Client: The target is bacterial large ribosomal subunit protein uL18: MSQIDKAARRQKIKARSRATVHGNATRPRLCVYRSLSQIYAQLIDDESGKTLMAVSTMSKDNAGLQGSKSERSAAVGKQLAEKAIAQGISNVVFDRNGFRYHGRIKALADGAREAGLIF

The starting binder is this nanobody: EVQLVESGGGLVQAGGSLRLSCAASGFTVSSATMDWYRQAPGKQRVVVASIDPNGSPDYSNSVKGRFTISRDNAKNTVYLQMNSLKPEDTAVYYCAAIVWDSSRNRFNQYWGQGTQVTVSS

Computed backbone of the complex, before any changes:
Amino acid sequence: MSQIDKAARRQKIKARSRATVHGNATRPRLCVYRSLSQIYAQLIDDESGKTLMAVSTMSKDNAGLQGSKSERSAAVGKQLAEKAIAQGISNVVFDRNGFRYHGRIKALADGAREAGLIF
Amino acid sequence: EVQLVESGGGLVQAGGSLRLSCAASGFTVSSATMDWYRQAPGKQRVVVASIDPNGSPDYSNSVKGRFTISRDNAKNTVYLQMNSLKPEDTAVYYCAAIVWDSSRNRFNQYWGQGTQVTVSS
């Protein structure tokens, strides 16, 4: 049946993602959240329960970040990828947390891939 | 335990006003990104207003100039003042928060139960 409630669909997609999306220390889970003006990305080792790194547009290092919301999202993706690669992590499993793969989510993913992250 | 409880919804005539409240517990609203979403019948849930930890508000184009998000840190509560309401504002309104979970060193998103707003023509 068709999904009329995108929020309910997002929760259902999120549940299925957790069933099939699993990160570890060498191939962590890239988990993304967004609000209206901010985006948050983090790498999670589900086996240890630890977050390996997190980057967001709210980080102090990003206080001067300029551009559209999509351009700033791409910059966050790039920053996460650069940090990951510096720590020897190049492969991740993408978990979009039920958000559609377009707009700022896609921009973040594109920025991460451009900087060398494989997913 | 994080909880978000919305209140203030109801039936209102077009052109009228309502103020929604989101009472938060388990975290400090000034440390989180706080959002208002709405879901109209048969439509996807969409964000309409946000306030970030530094107090900067932002709005979707559909509500800009009519809605105002604010917070009262002493009451740990976020508000959505809705003025000049239109029938197309009819929706369930949800409070959401993106909160840093220091015990797990990660961000988590939390949702309230929603409050119904109905704007009659």
């Amino acid at each position: 049946m068709s999904q009329i409630d995108k929020a309910a669909r997002r929760q259902k997609i999120k549940a299925r993602s957790r069933a099939t999306v699993h990160g570890n220390a060498t191939r962590p889970r890239l988990c993304v959240y967004r609000s209206l003006s901010q985006i948050y990305a983090q790498l999670i080792d589900d086996e240890s329960g630890k977050t390996l790194m997190a980057v967001s547009t709210m980080s102090k290092d990003n206080a001067g970040l300029q551009g559209s919301k999509s351009e700033r999202s791409a910059a966050v993706g790039k920053q996460l990828a650069e940090k990951a690669i510096a720590q020897g992590i190049s492969n991740v499993v993408f978990d979009r947390n039920g958000f559609r793969y377009h707009g700022r989510i896609k921009a973040l993913a594109d920025g991460a891939r451009e900087a060398g992250l494989i997913f | 335990e994080v909880q978000l409880v919305e209140s203030g919804g109801g039936l209102v005539q077009a052109g009228g006003s309502l103020r929604l409240s989101c009472a938060a517990s388990g975290f400090t609203v000034s440390s989180a990104t706080m959002d208002w979403y709405r879901q109209a019948p048969g439509k996807q849930r969409v964000v309409v207003a946000s306030i970030d930890p530094n107090g900067s508000p932002d709005y979707s184009n559909s509500v800009k100039g009519r809605f105002t998000i604010s917070r009262d840190n002493a009451k740990n509560t976020v508000y959505l003042q809705m003025n000049s309401l239109k029938p197309e504002d009819t929706a369930v309104y949800y409070c959401a928060a993106i909160v840093w979970d220091s015990s797990r060193n990660r961000f988590n998103q939390y949702w309230g139960q929603g409050t119904q707003v109905t704007v009659s023509s």

Consultant: All structures and binding changes here are computed predictions, not experimental observations.

Client: True or false: mutating the binder from Y to F at position 59 and R to K at position 106 loosens binding.

Consultant: False; predicted binding is roughly equal, so the starting design remains our template, the best so far. Either ring at 59 only grazes target L36. In CDR3, lysine rests on target T51, giving up arginine's contact with I44 and hydrogen bond to the G49 backbone, but keeping its positive charge.

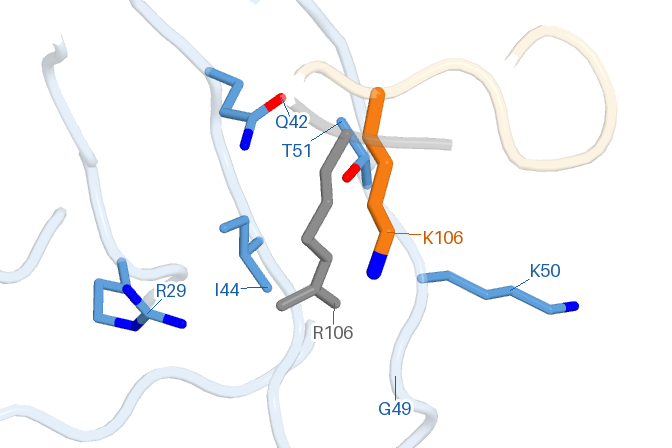
R to K at position 106 near target R29, I44, G49 and T51, with the old side chain gray, the new one orange and target residues blue. Throughout, dashed lines are the polar contacts of just the one model drawn; only those that persist from model to model count as bonds in the text.

Client: Does T to L at position 33 make a weaker or stronger partner?

Consultant: Weaker, the prediction suggests. This CDR1 threonine hydrogen-bonds to target Y40, which a leucine side chain cannot do. That may explain the loss, though the candidate cannot be placed reliably.

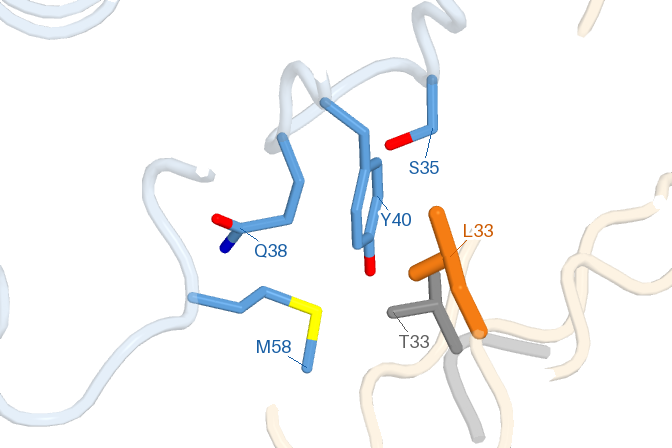
T to L at position 33, with target S35, Q38, Y40 and M58.

Client: Give a verdict on N to R at position 54: tighter, looser or the same?

Consultant: Tighter, as modelled. In CDR2, asparagine hardly reaches target M58, whereas arginine lies against it, probably helped by its longer side chain. This candidate becomes the template.

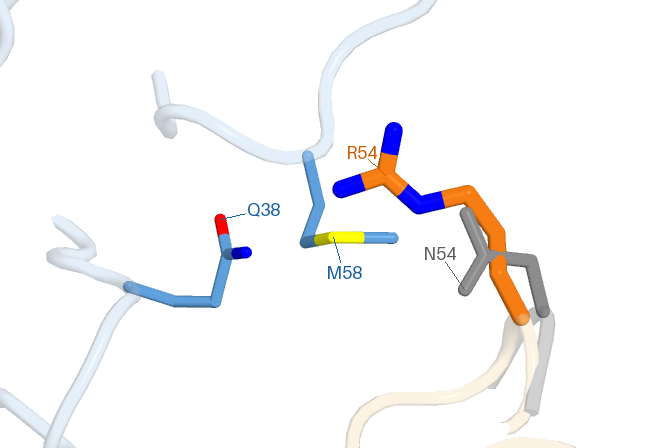
N to R at position 54, with target Q38 and M58.

Client: Do I to W at position 98 and Q to K at position 109 weaken the interaction?

Consultant: Yes, the predicted interaction weakens greatly. Both original CDR3 residues touch target Y33, and the isoleucine also meets target Y40. Tryptophan may be too bulky, but the pose is uncertain and neither mutation can be blamed alone.

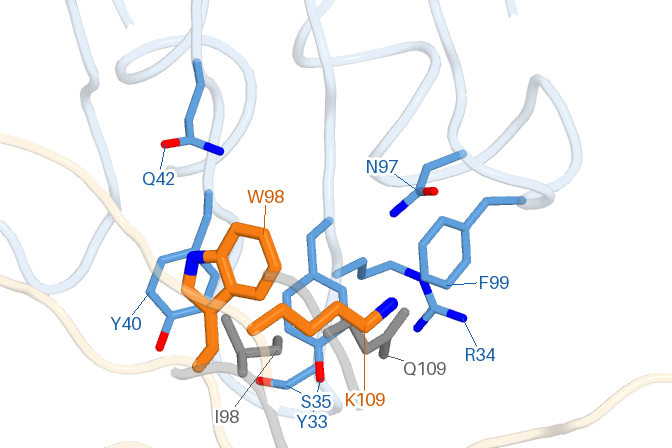
I to W at position 98 and Q to K at position 109, with target Y33, Y40 and F99.

Client: With T to V at position 33 and R to K at position 54, is the candidate expected to keep, gain or lose binding?

Consultant: It is expected to lose a great deal. Valine lacks the hydroxyl that bonds to target Y40, and lysine may not reproduce arginine's fit on target M58. No dependable pose emerges, and either mutation could be responsible.

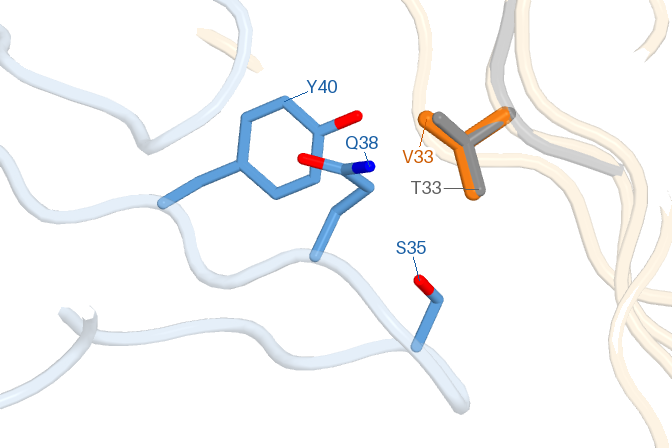
T to V at position 33, overlaid on the template's pose, with target S35, Q38 and Y40.

Client: Describe the change in predicted affinity from F to W at position 107.

Consultant: Predicted affinity rises, and the template takes this mutation. The CDR3 residue still lies against target Y40 and Q42 and keeps its backbone hydrogen bond to Q42, while trading target Y33 for S56. The larger ring plausibly covers this strand surface better.

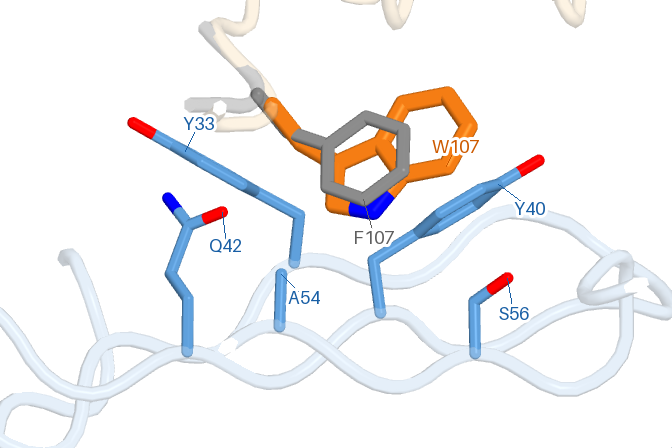
F to W at position 107, with target Y33, Y40, Q42 and S56.

Client: True or false: T to H at position 33 binds less tightly than the template.

Consultant: True, predicted binding is weaker. Histidine keeps the hydrogen bond to target Y40, adds one to S35, and presses against both and Q38. Binder D35 and S50 also gain bonds to target S35, so the contacts do not explain the loss.

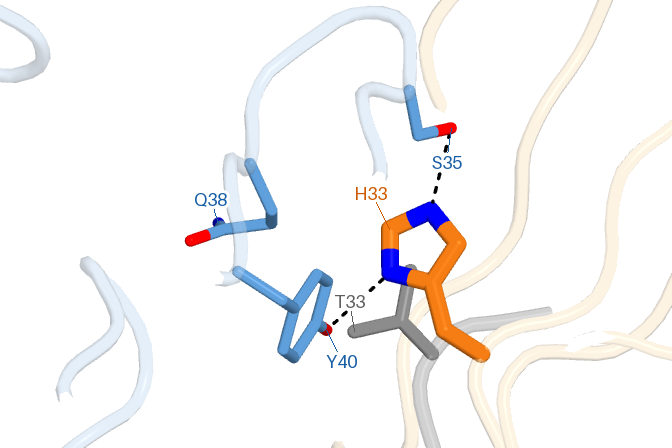
T to H at position 33, with target S35, Q38 and Y40.

Client: Is the candidate with N to Y at position 105 a weaker or stronger partner?

Consultant: Apparently neither, by prediction, so the template stands. This CDR3 position loses its backbone hydrogen bond to target T51, and tyrosine only skims T51 and A54. Binder R106 is no longer near the like-charged target R29, which may compensate.

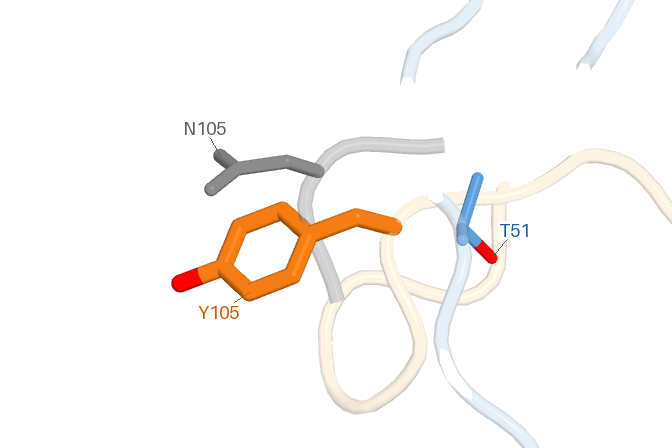
N to Y at position 105, with target T51.

Client: What is the verdict on R to Y at position 106: tighter, looser or the same?

Consultant: Much looser, as computed. In the template, arginine lies against target I44 and T51 and hydrogen-bonds to T51 and the G49 backbone. Tyrosine retains only the T51 packing, and binder R104 loses its backbone bond to that residue. A rigid, neutral ring seems a poor substitute.

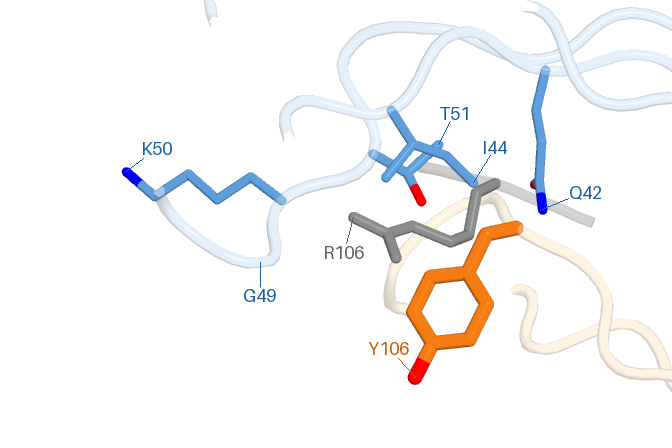
R to Y at position 106, with target I44, G49 and T51.

Client: Does R to L at position 54 weaken the interaction?

Consultant: Yes, the modelled interaction weakens sharply. Leucine scarcely meets target M58, where arginine rests. Although leucine generally suits methionine, reach or charge seems to matter more here than hydrophobicity.

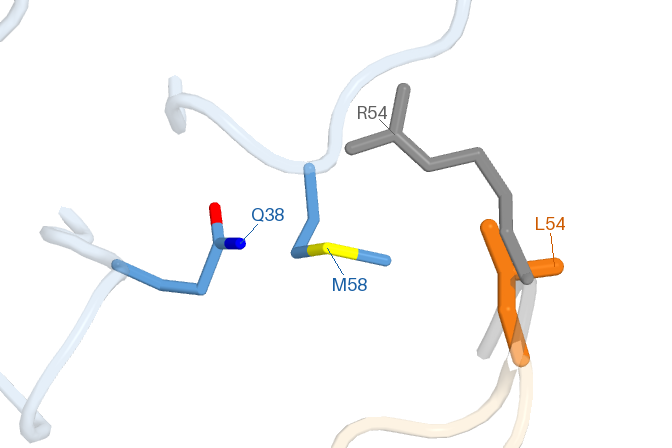
R to L at position 54, with target Q38 and M58.

Client: Should R to H at position 106 with N to S at position 108 keep, gain or lose binding?

Consultant: A large loss is predicted. Histidine still touches and hydrogen-bonds to target T51 but loses I44 and G49. Position 108 in CDR3 only brushes target Y33 either way, so 106 is the likelier cause, though this candidate does not isolate it.

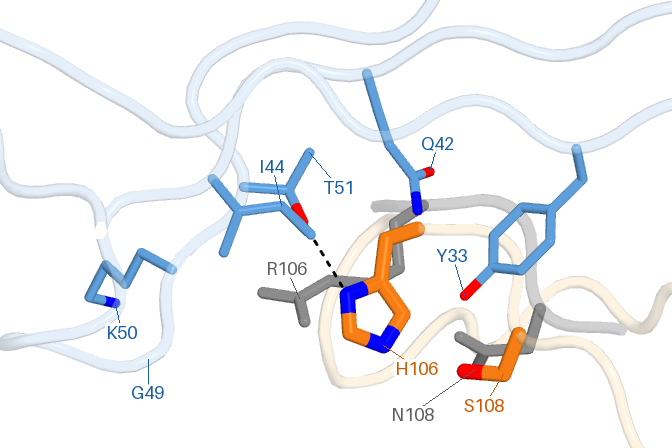
R to H at position 106 and N to S at position 108, with target Y33, I44, G49 and T51.

Client: How does predicted affinity change with R to F at position 106?

Consultant: Predicted affinity falls steeply. Phenylalanine sits on target T51 but misses I44 and cannot form arginine's hydrogen bonds. The binder also shifts, and its R104 loses the backbone bond to target T51.

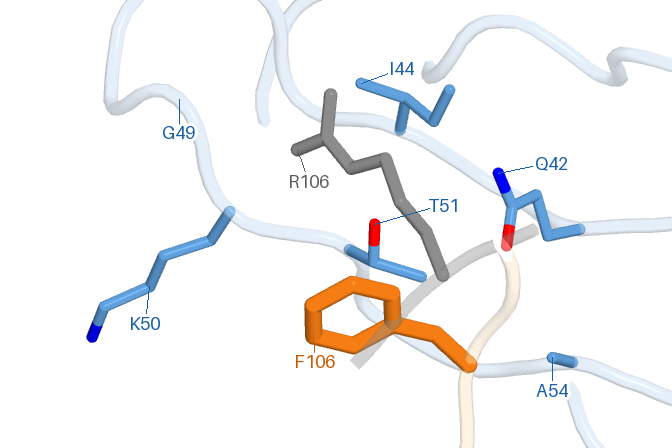
R to F at position 106, with target I44, G49, T51 and A54.

Client: True or false: I to L at position 98 with R to L at position 106 loosens binding.

Consultant: True, predicted binding is far weaker, with no trustworthy pose. Leucine at 106 lacks arginine's charge and cannot supply its bonds to target G49 and T51. Different branching at 98 might also disturb the contact with target Y40.

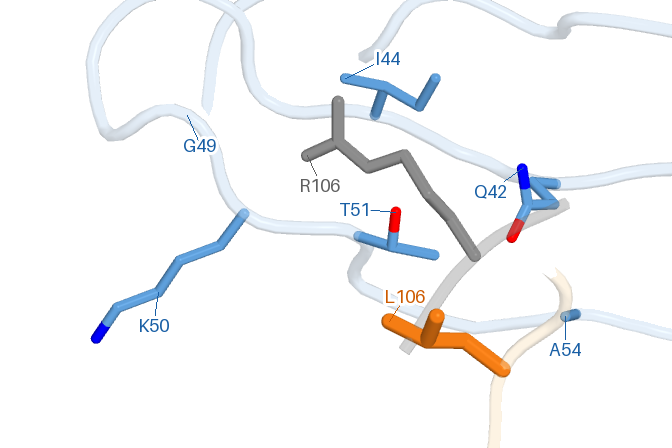
R to L at position 106, with target I44, G49 and T51.

Client: Does W to Y at position 107 give a weaker or stronger partner?

Consultant: Neither, it appears from the prediction, so tryptophan stays. Tyrosine preserves the contacts with target Y40, Q42 and S56, adding A54 and a hydrogen bond to S56. Either ring seems to serve this surface.

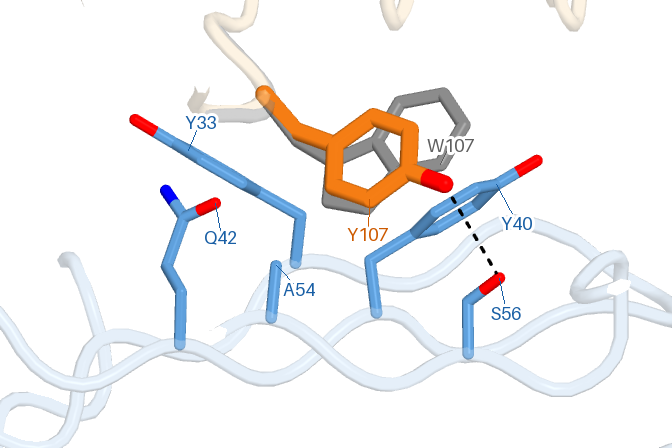
W to Y at position 107, with target Y40, Q42, A54 and S56.

Client: Give a verdict on R to M at position 104 with W to M at position 107.

Consultant: Far looser, as modelled. In CDR3, position 104 loses its backbone bond to target T51, while 107 keeps target Y40 and Q42 but loses S56. The pose moves, and binder R106 no longer rests on target T51. Losing the ring may matter, but the two effects cannot be separated.

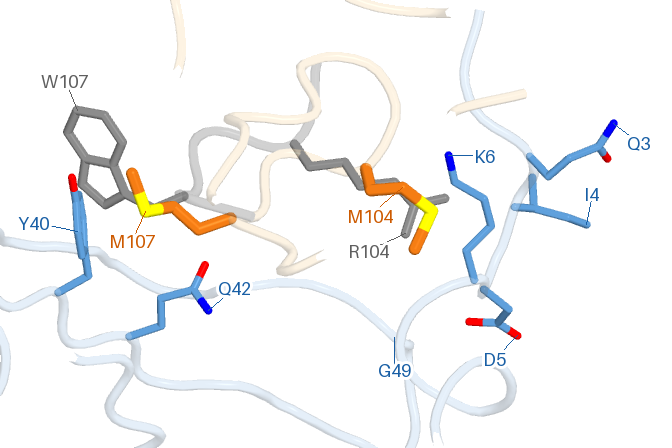
R to M at position 104 and W to M at position 107, with target Y40, Q42 and G49.

Client: Do T to Q at position 33 and R to T at position 104 weaken the interaction?

Consultant: No, the predicted interaction tightens, and both enter the template. Glutamine keeps the hydrogen bond to target Y40, adds one to S35 and nestles against both, while T104 preserves the backbone bond to target T51. Binder D35 and S50 gain bonds to target S35, and binder I98 gains contact with target Y33. Histidine at 33 forms a similar network yet fares worse, so these bonds are not the whole explanation, and neither mutation earns sole credit.

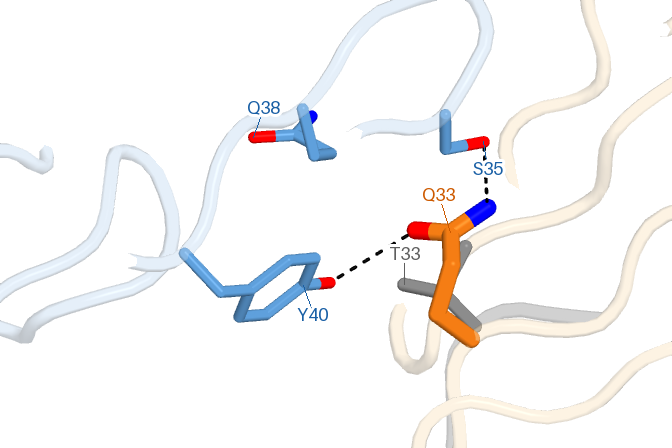
T to Q at position 33, with target S35, Q38 and Y40.

Client: Is D to S at position 52 with W to Y at position 107 expected to keep, gain or lose binding?

Consultant: It is expected to lose heavily. In CDR2, serine gives up aspartate's hydrogen bond to target Q38 and close contact with M58, although binder Q33 now meets target Q38. Tyrosine keeps tryptophan's contacts and adds target A54. Since tyrosine alone is neutral on the previous template, serine is the probable cause.

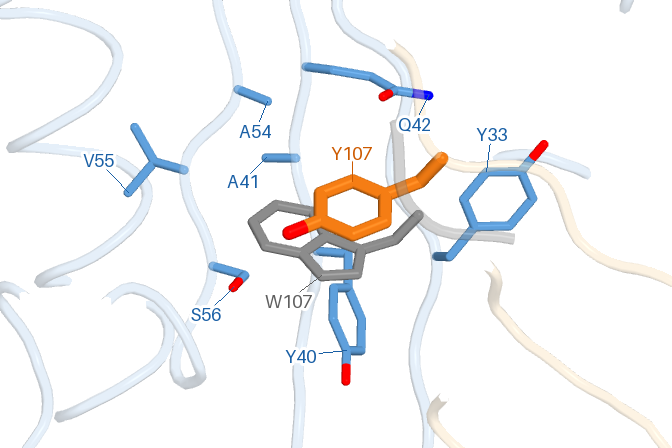
W to Y at position 107, with target Y33, Y40, Q42 and A54.

Client: Describe what R to Q at position 106 does to predicted affinity.

Consultant: Predicted affinity drops sharply. Glutamine holds on to target T51 but loses I44 and G49, and binder T104 loses its backbone bond to target T51. Lysine also lacks the I44 and G49 contacts yet is tolerated in the starting design, which suggests that a long, positive side chain is what counts.

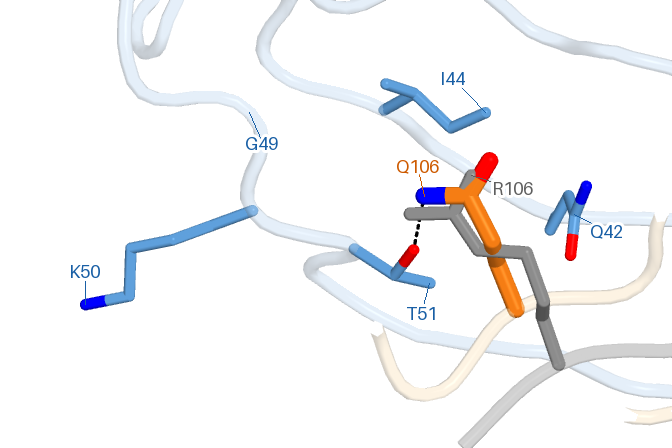
R to Q at position 106, with target I44, G49 and T51.

Client: True or false: Y to F at position 59 alone binds less tightly than the template.

Consultant: False; computed binding is about equal, and the template is unchanged. Both rings at this CDR2 position make only glancing contact with target L36, so the hydroxyl appears dispensable.

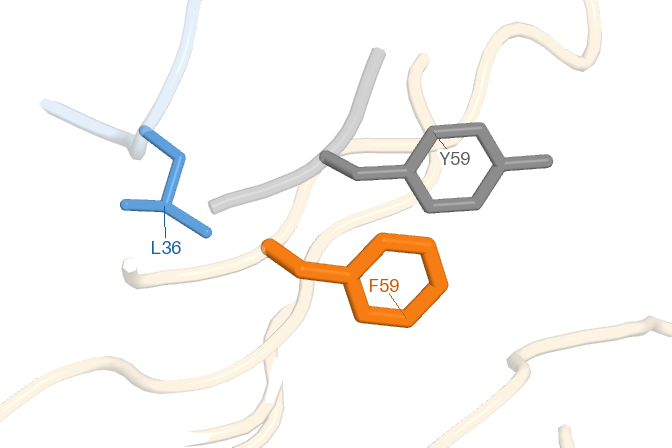
Y to F at position 59, with target L36.

Client: Which design is best overall?

Consultant: It carries T to Q at position 33, N to R at position 54, R to T at position 104 and F to W at position 107. Its predicted binding is far better than the starting design's, and its interface is modelled with confidence. Its sequence is: EVQLVESGGGLVQAGGSLRLSCAASGFTVSSAQMDWYRQAPGKQRVVVASIDPRGSPDYSNSVKGRFTISRDNAKNTVYLQMNSLKPEDTAVYYCAAIVWDSSTNRWNQYWGQGTQVTVSS

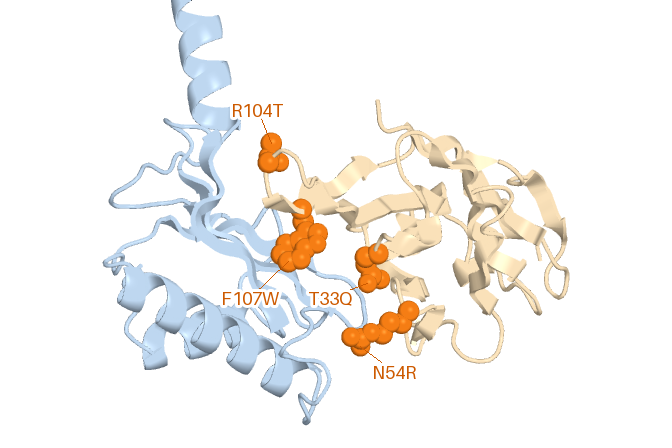
The final complex, with the target pale blue, the binder pale orange and side chains that differ from the start as orange spheres.

Client: What does this target want from a binder?

Consultant: In CDR3, the predictions favor tryptophan or tyrosine at 107 over target Y40 and Q42, and a long, positive residue at 106 beside target T51, despite nearby R29. The best design also keeps isoleucine at 98 against target Y33 and Y40.

They favor glutamine at 33, bonding to target S35 and Y40, in combination with threonine at 104. In CDR2, they favor aspartate at 52 near target Q38 and arginine at 54 on target M58. Binder V47, S50 and D58 cover target L36, and D58 forms a salt bridge with target K69, though no candidate tests these.

The predictions argue against uncharged residues at 106, leucine at 54, leucine or histidine at 33, and probably serine at 52. Extra contacts alone do not guarantee better predicted binding.